The target was ACP phosphodiesterase from an unclassified Marinomonas, with the sequence: MNYLAHLHLAKLSNTSYSGSLMADFCHANQIQLLPEAVQDGIKLHQFVDKTFDSHPLSIEFRAEQKIGRRRFAGIVQDLLMDYWLVNKWAEYNDAPLHQFYDEFIPDLLVHKDQAKPEFQRLVLSLNENRWLQSLGTLKGIERALMSIIRPWRYGEHLLPFYQALPYLLEQSETLFDGIYPKVISDVKKEVARTNGIKKANQ

The starting binder was a 77-residue minibinder: MDYLEEIKQYFDEDSFYDLKKEIDNVFDDYIEEGLSDEELYEDFEFLAEMHSNKLSDDEQADIVLELLMDLVDEYIQ

Computed backbone of the complex, before any changes:
């Protein structure tokens, strides 16, 4: 899953917004220095990605993308899920997306310096430009994918997917509709499970 | 040398299991899809990058990367 999906799942599970984004910007030593709530959010982020990536529909979608290498399809697949979440936002959240920033931005700003510098840049970019809505457009997804491709040593492997984005967007609606309700359910069960363990250990 | 056992000591059990599954998948892709040796090394470098957040620091990440490259070297032989 990508940024909006992780933030939304954190909201639905009452889990740290900073933790939901920081997982890919920390080493284990940095994580142990964070508040427990943030550490729990990082664990939830990892659970979300594992449950999404291991879902049969996700596996099938990546395997069907013969225009590029299956190994790299997951990066594009994650962006496509944020596209559909933006376009279906009213189905999954009562408040409009532009109001959701007021919920998560303050938390991200508190923790922006507690991970790799890339996390600080992400947080400042989200705060200054509020660009998540743009992910609901073809142009926005193209820009987001190119921002991954250009600085990355393996970015050339994403170029076939970049060129096919209009097709991939069309193909991924069924994937989103089939998976996202299940991911929401799995996240709520996982948070309930871990809370039960914490009560037992008190 | 058992490079997998050396790599295992840097991860918790669940994190190593996840990495091991992906290592097996990359070798399967190499055989089944006919990846070049260069693509095999690139895929292992990608795995090292994606799993680096499970390691304590950049020094451990560099050690694990080298062990993964040694695993590929051994496999190709």

The target site combined a basic run, Arg69, Arg70 and Arg71, with a largely aromatic patch of Phe72, Ile75, Trp152 and Tyr154, flanked by Arg153. The starting binder met the arginines with acidic residues from its second and third helices and set Phe46 against the patch. The loop after its third helix formed backbone hydrogen bonds with target Ala28 and Asn29.

All structures and outcomes came from computation, not from experiment. Each step was made on, and compared with, the best design so far, called the parent sequence.

The first step, M50Q, replaced a methionine in the binder's third helix that had no steady target contact. The change was predicted to be about binding-neutral. Gln50 hydrogen-bonded to target Arg71, but binder Asp29 and Asp43 lost their salt bridges to that arginine, so the effects may have cancelled. The parent sequence was retained.

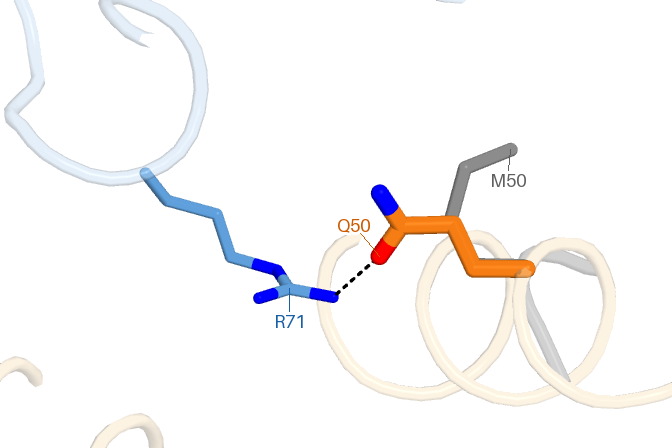
M50Q beside target Arg71, with the old side chain in gray, the new one in orange and the target in blue. In every panel, a dashed line is a polar contact in that particular model; the text counts only contacts that most of the models share.

D43N and F44M lay in the same helix, where Asp43 formed salt bridges with target Arg69 and Arg71 and Phe44 had no lasting target contact. In the model, the pair strongly disfavored binding and was dropped. No reliable bound arrangement emerged, so contacts could not explain the result or assign it to either change.

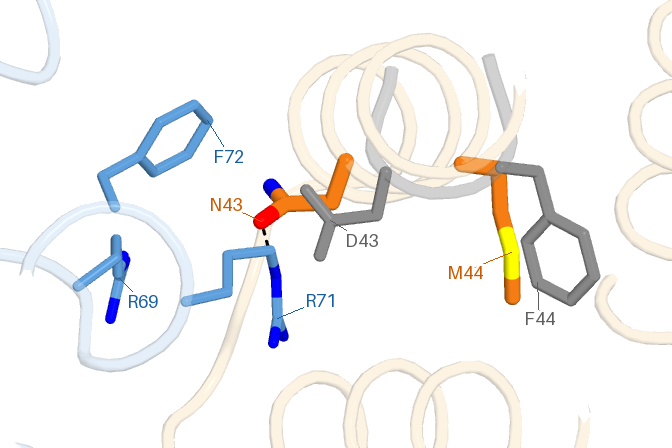
D43N and F44M with target Arg69, Arg71 and Phe72.

The next step combined K54Y, S56Y, D62K and E66K. Binder Lys54, ending the third helix, rested on target Gln46, and Ser56 in the loop shared a backbone hydrogen bond with target Asn29. Asp62 and Glu66, in the binder's fourth helix, did not engage the target. The predicted outcome was a gain of affinity, and all four changes entered the parent sequence. Both tyrosines preserved the earlier contacts, Tyr56 also packed against Asn29, and binder Asn53 reached target Asp24 and Cys26. Larger rings may have improved the fit along this edge, although no change was isolated.

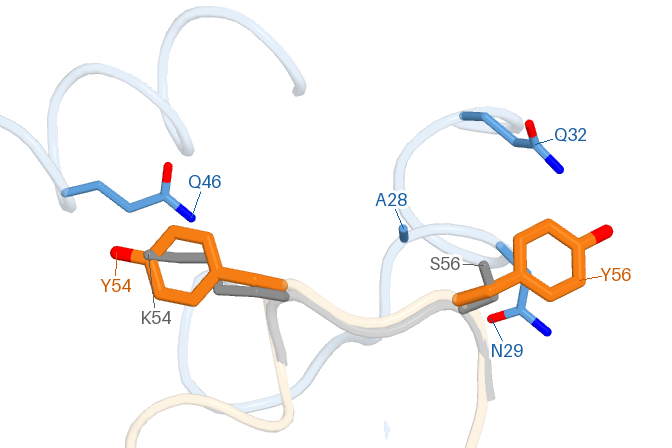
S56Y and K54Y with target Ala28, Asn29, Gln32 and Gln46.

A48L enlarged a residue of the binder's third helix that made no steady target contact. This variant was predicted to bind better and became the parent sequence. Leu48 also stayed off the target, but Asn25, Glu32 and Glu33 in the binder's second helix gained polar contacts with target Arg71, Arg70 and Arg69, respectively. The leucine may have acted indirectly, by adjusting how the helices packed.

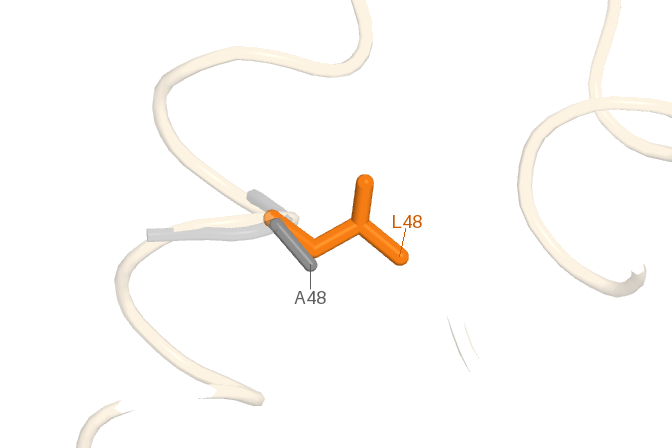
A48L, with no target residue near enough to be drawn.

E22D, D43E, F46Y and L55M followed. Binder Glu22, in the second helix, paired with target Arg71, and Asp43 with both Arg69 and Arg71. Binder Phe46 lay against target Arg71 and the aromatic patch, and Leu55 bonded through its backbone to target Ala28. The set was a predicted loss for binding and was not kept. Glu43 and Met55 retained their partners, but Asp22 lost its salt bridge and Tyr46 no longer touched target Ile75. A shorter acid may have fallen out of reach, or a hydroxyl may have suited the patch poorly.

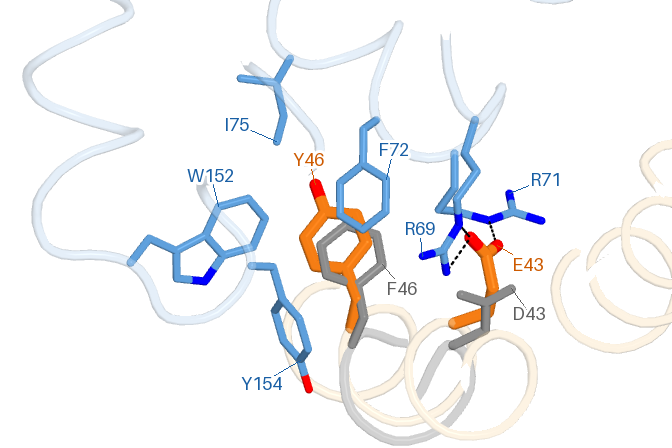
F46Y and D43E with target Arg69, Arg71, Phe72, Ile75, Trp152 and Tyr154.

D43N was then made alone, removing the charge that paired with target Arg69 and Arg71. Its computed influence on binding was roughly neutral, and the parent sequence stood. Asn43 still packed against Arg71, while binder Glu33 traded its Arg69 salt bridge for packing and backbone hydrogen bonds at target Arg69 and Arg70. The charge at position 43 appeared dispensable here, perhaps because other acids surrounded these arginines.

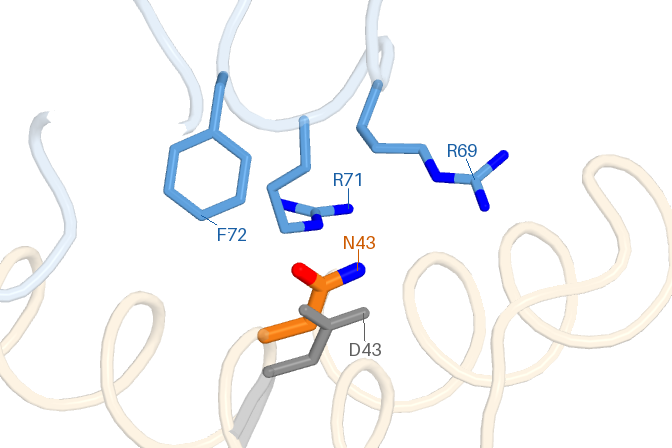
D43N with target Arg69, Arg71 and Phe72.

D18E, D29E and F46N altered two aspartates in the binder's second helix and the ring on the aromatic patch. Asp18 had paired with target Lys50, and Asp29 with target Arg70 and Arg71. A loss of affinity was predicted, and the changes were discarded. Glu18 only grazed Lys50, Glu29 switched to target Arg69, and Asn46 hydrogen-bonded to Arg71 but left target Ile75 and Trp152. Reduced nonpolar packing and displaced carboxylates were both plausible causes.

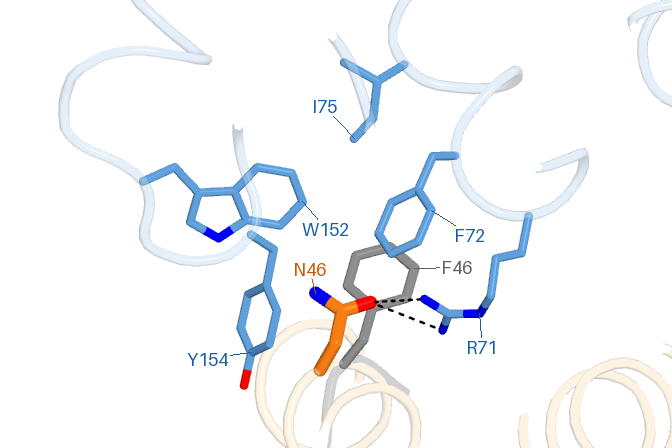
F46N with target Arg71, Phe72, Ile75, Trp152 and Tyr154.

D43N returned together with A61V. Asp43 still bridged target Arg69 and Arg71, whereas Ala61, in the binder's fourth helix, had no steady target partner. The modelled interface bound better, and both changes were carried forward. The contacts around Asn43 matched those seen with D43N alone, and Val61 lightly brushed target His27. Because D43N had been neutral on the same parent sequence, the valine probably made the difference, though so faint a contact hardly explained it.

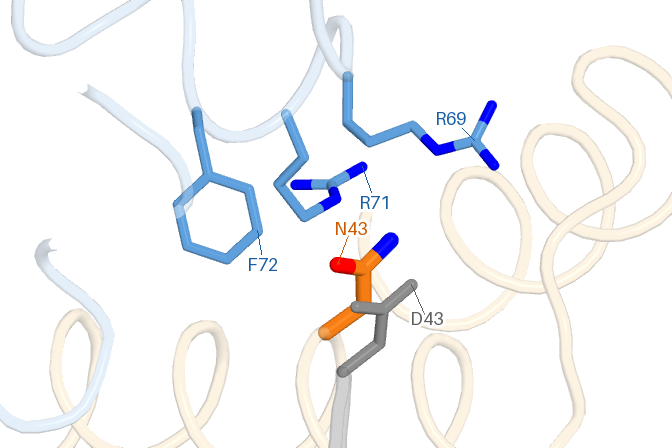
D43N beside target Arg69, Arg71 and Phe72.

E39K reversed the charge of a glutamate in the binder's third helix that formed a salt bridge with target Arg69. It was a large predicted loss for binding and was rejected. The binder could no longer be placed with confidence, probably because the lysine turned attraction to the arginines into repulsion.

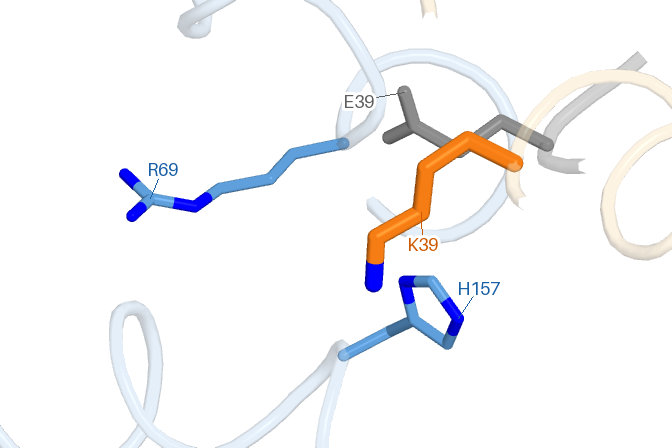
E39K with target Arg69 and His157.

E22D and L55A shortened the binder's glutamate paired with target Arg71 and the loop leucine whose backbone bonded to target Ala28. Together they were computed to disfavor binding severely and were not adopted. No dependable complex was obtained. E22D had now appeared in two unfavorable sets, suggesting that reach mattered, but the smaller Ala55 could also have loosened the loop.

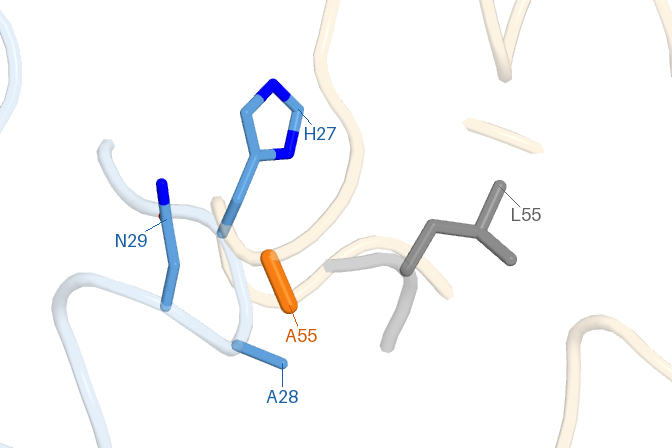
L55A laid onto the pose of the parent sequence, with target His27, Ala28 and Asn29.

E45L and Y54F came next, both in the binder's third helix. Glu45 formed a salt bridge with target Arg153 and a hydrogen bond with target Tyr154, while Tyr54 lay on target Gln46. The prediction was a large loss of affinity, leaving the parent sequence in place. The binding mode was unresolved. Leucine could supply neither polar interaction, a likely cause, although the missing hydroxyl at position 54 was not tested separately.

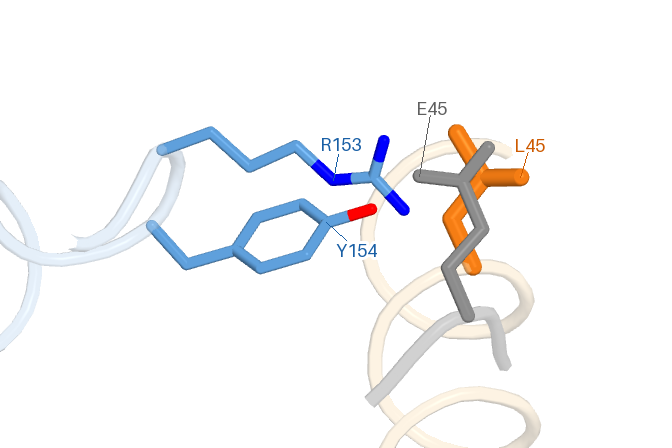
E45L with target Arg153 and Tyr154.

F44M, M50Q and D70K changed residues in the binder's third and fourth helices, none in steady contact with the target. The variant was expected to bind better and became the parent sequence. Gln50 again hydrogen-bonded to target Arg71 as binder Asp29 lost its bridge there, and Met44 and Lys70 stayed off the target. These contacts did not single out a cause. The binder now carried both Asn43 and Met44, so their earlier poor result apparently depended on the surrounding sequence.

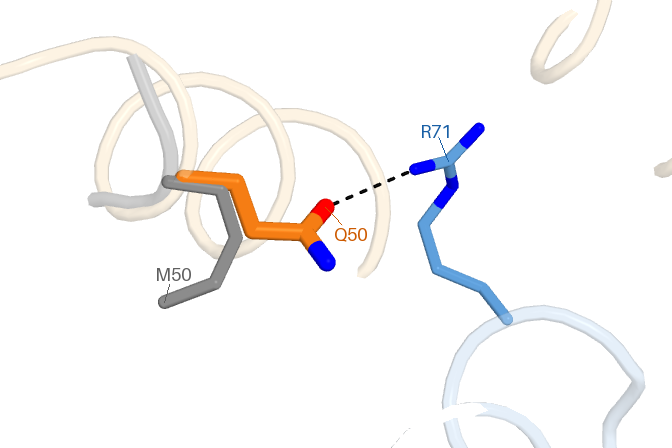
M50Q with target Arg71.

F46S, L55K and Y56G replaced the binder's ring on the aromatic patch and the loop residues bonded to target Ala28 and Asn29. The combination was a large computed loss for binding and was set aside. It gave no trustworthy structure of the complex. Serine offered little nonpolar surface and glycine may have made the loop too flexible, but the contributions could not be separated.

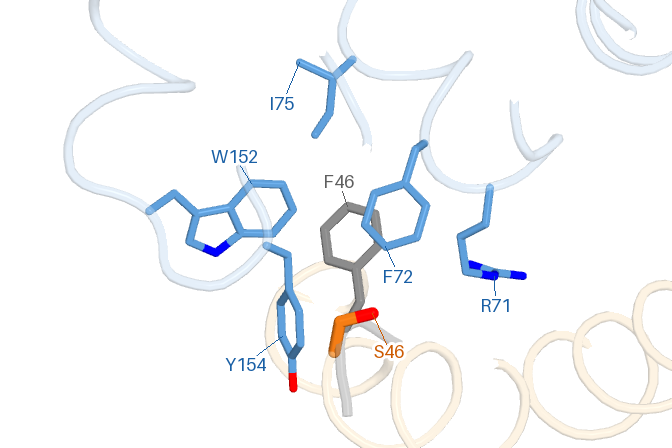
F46S laid onto the pose of the parent sequence, with target Arg71, Phe72, Ile75, Trp152 and Tyr154.

Another step made E22M, E33W, E45T and V61S. Binder Glu22 had engaged target Arg71, Glu33 target Arg69 and Arg70, and Glu45 target Arg153 and Tyr154, while Val61 skimmed target His27. These changes strongly disfavored predicted binding and were not retained. The model found no convincing placement, plausibly because three acids facing arginines were removed at once.

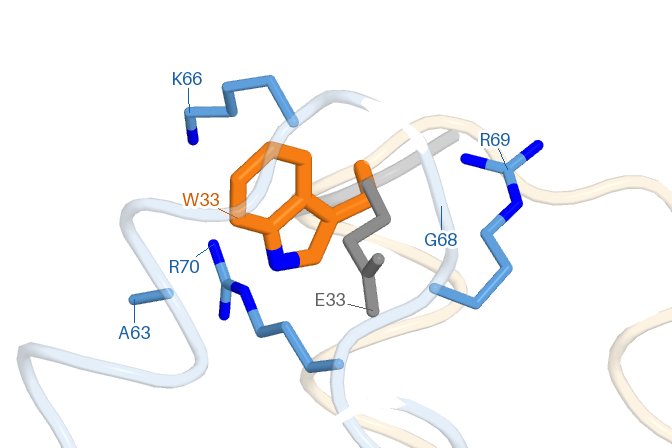
E33W laid onto the pose of the parent sequence, with target Gly68, Arg69 and Arg70.

L35I and E45R altered a binder loop leucine resting on target Arg69 and the glutamate held by target Arg153 and Tyr154. The predicted outcome was a steep loss of affinity, and the parent sequence was kept. New contacts could not be assigned reliably. Repulsion between binder Arg45 and target Arg153 seemed the likelier cause, though an effect of Ile35 was not excluded.

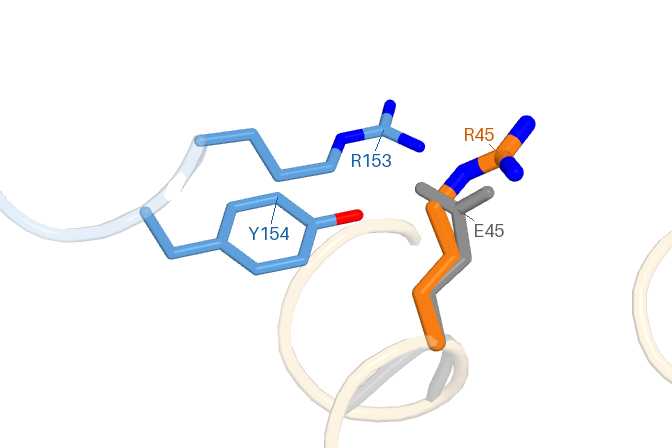
E45R laid onto the pose of the parent sequence, with target Arg153 and Tyr154.

The best design carried D43N, F44M, A48L, M50Q, K54Y, S56Y, A61V, D62K, E66K and D70K, and was predicted to bind far better than the start, through a confidently modelled interface. Its sequence was: MDYLEEIKQYFDEDSFYDLKKEIDNVFDDYIEEGLSDEELYENMEFLLEQHSNYLYDDEQVKIVLKLLMKLVDEYIQ

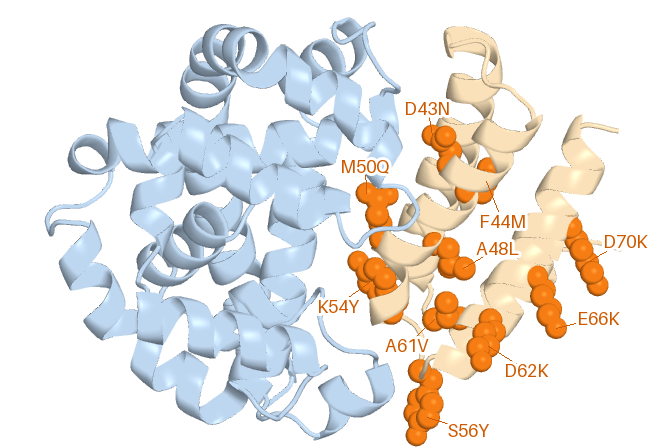
The final complex, with the target in pale blue, the binder in pale orange and side chains that differ from the start as orange spheres.

Overall, the predictions favored an acidic binder face around a nonpolar ring. Binder Glu22, Asp29, Glu32, Glu33 and Glu39 lined target Arg69 to Arg71, Asp18 met target Lys50, and Glu45 met target Arg153 and Tyr154. Binder Phe46 covered the aromatic patch, while positions 43 and 50 accepted neutral amides. At the other edge, the favored binder had tyrosines at 54 and 56 and kept its loop backbone bonded to target Ala28 and Asn29. Leucine at 48 and valine at 61 appeared to help with little or no direct contact. The clearest feature to avoid was a positive charge at binder position 39. Replacing Glu45 or Glu22, making position 46 more polar and substituting Leu55 were also disfavored, though each was seen only alongside other changes.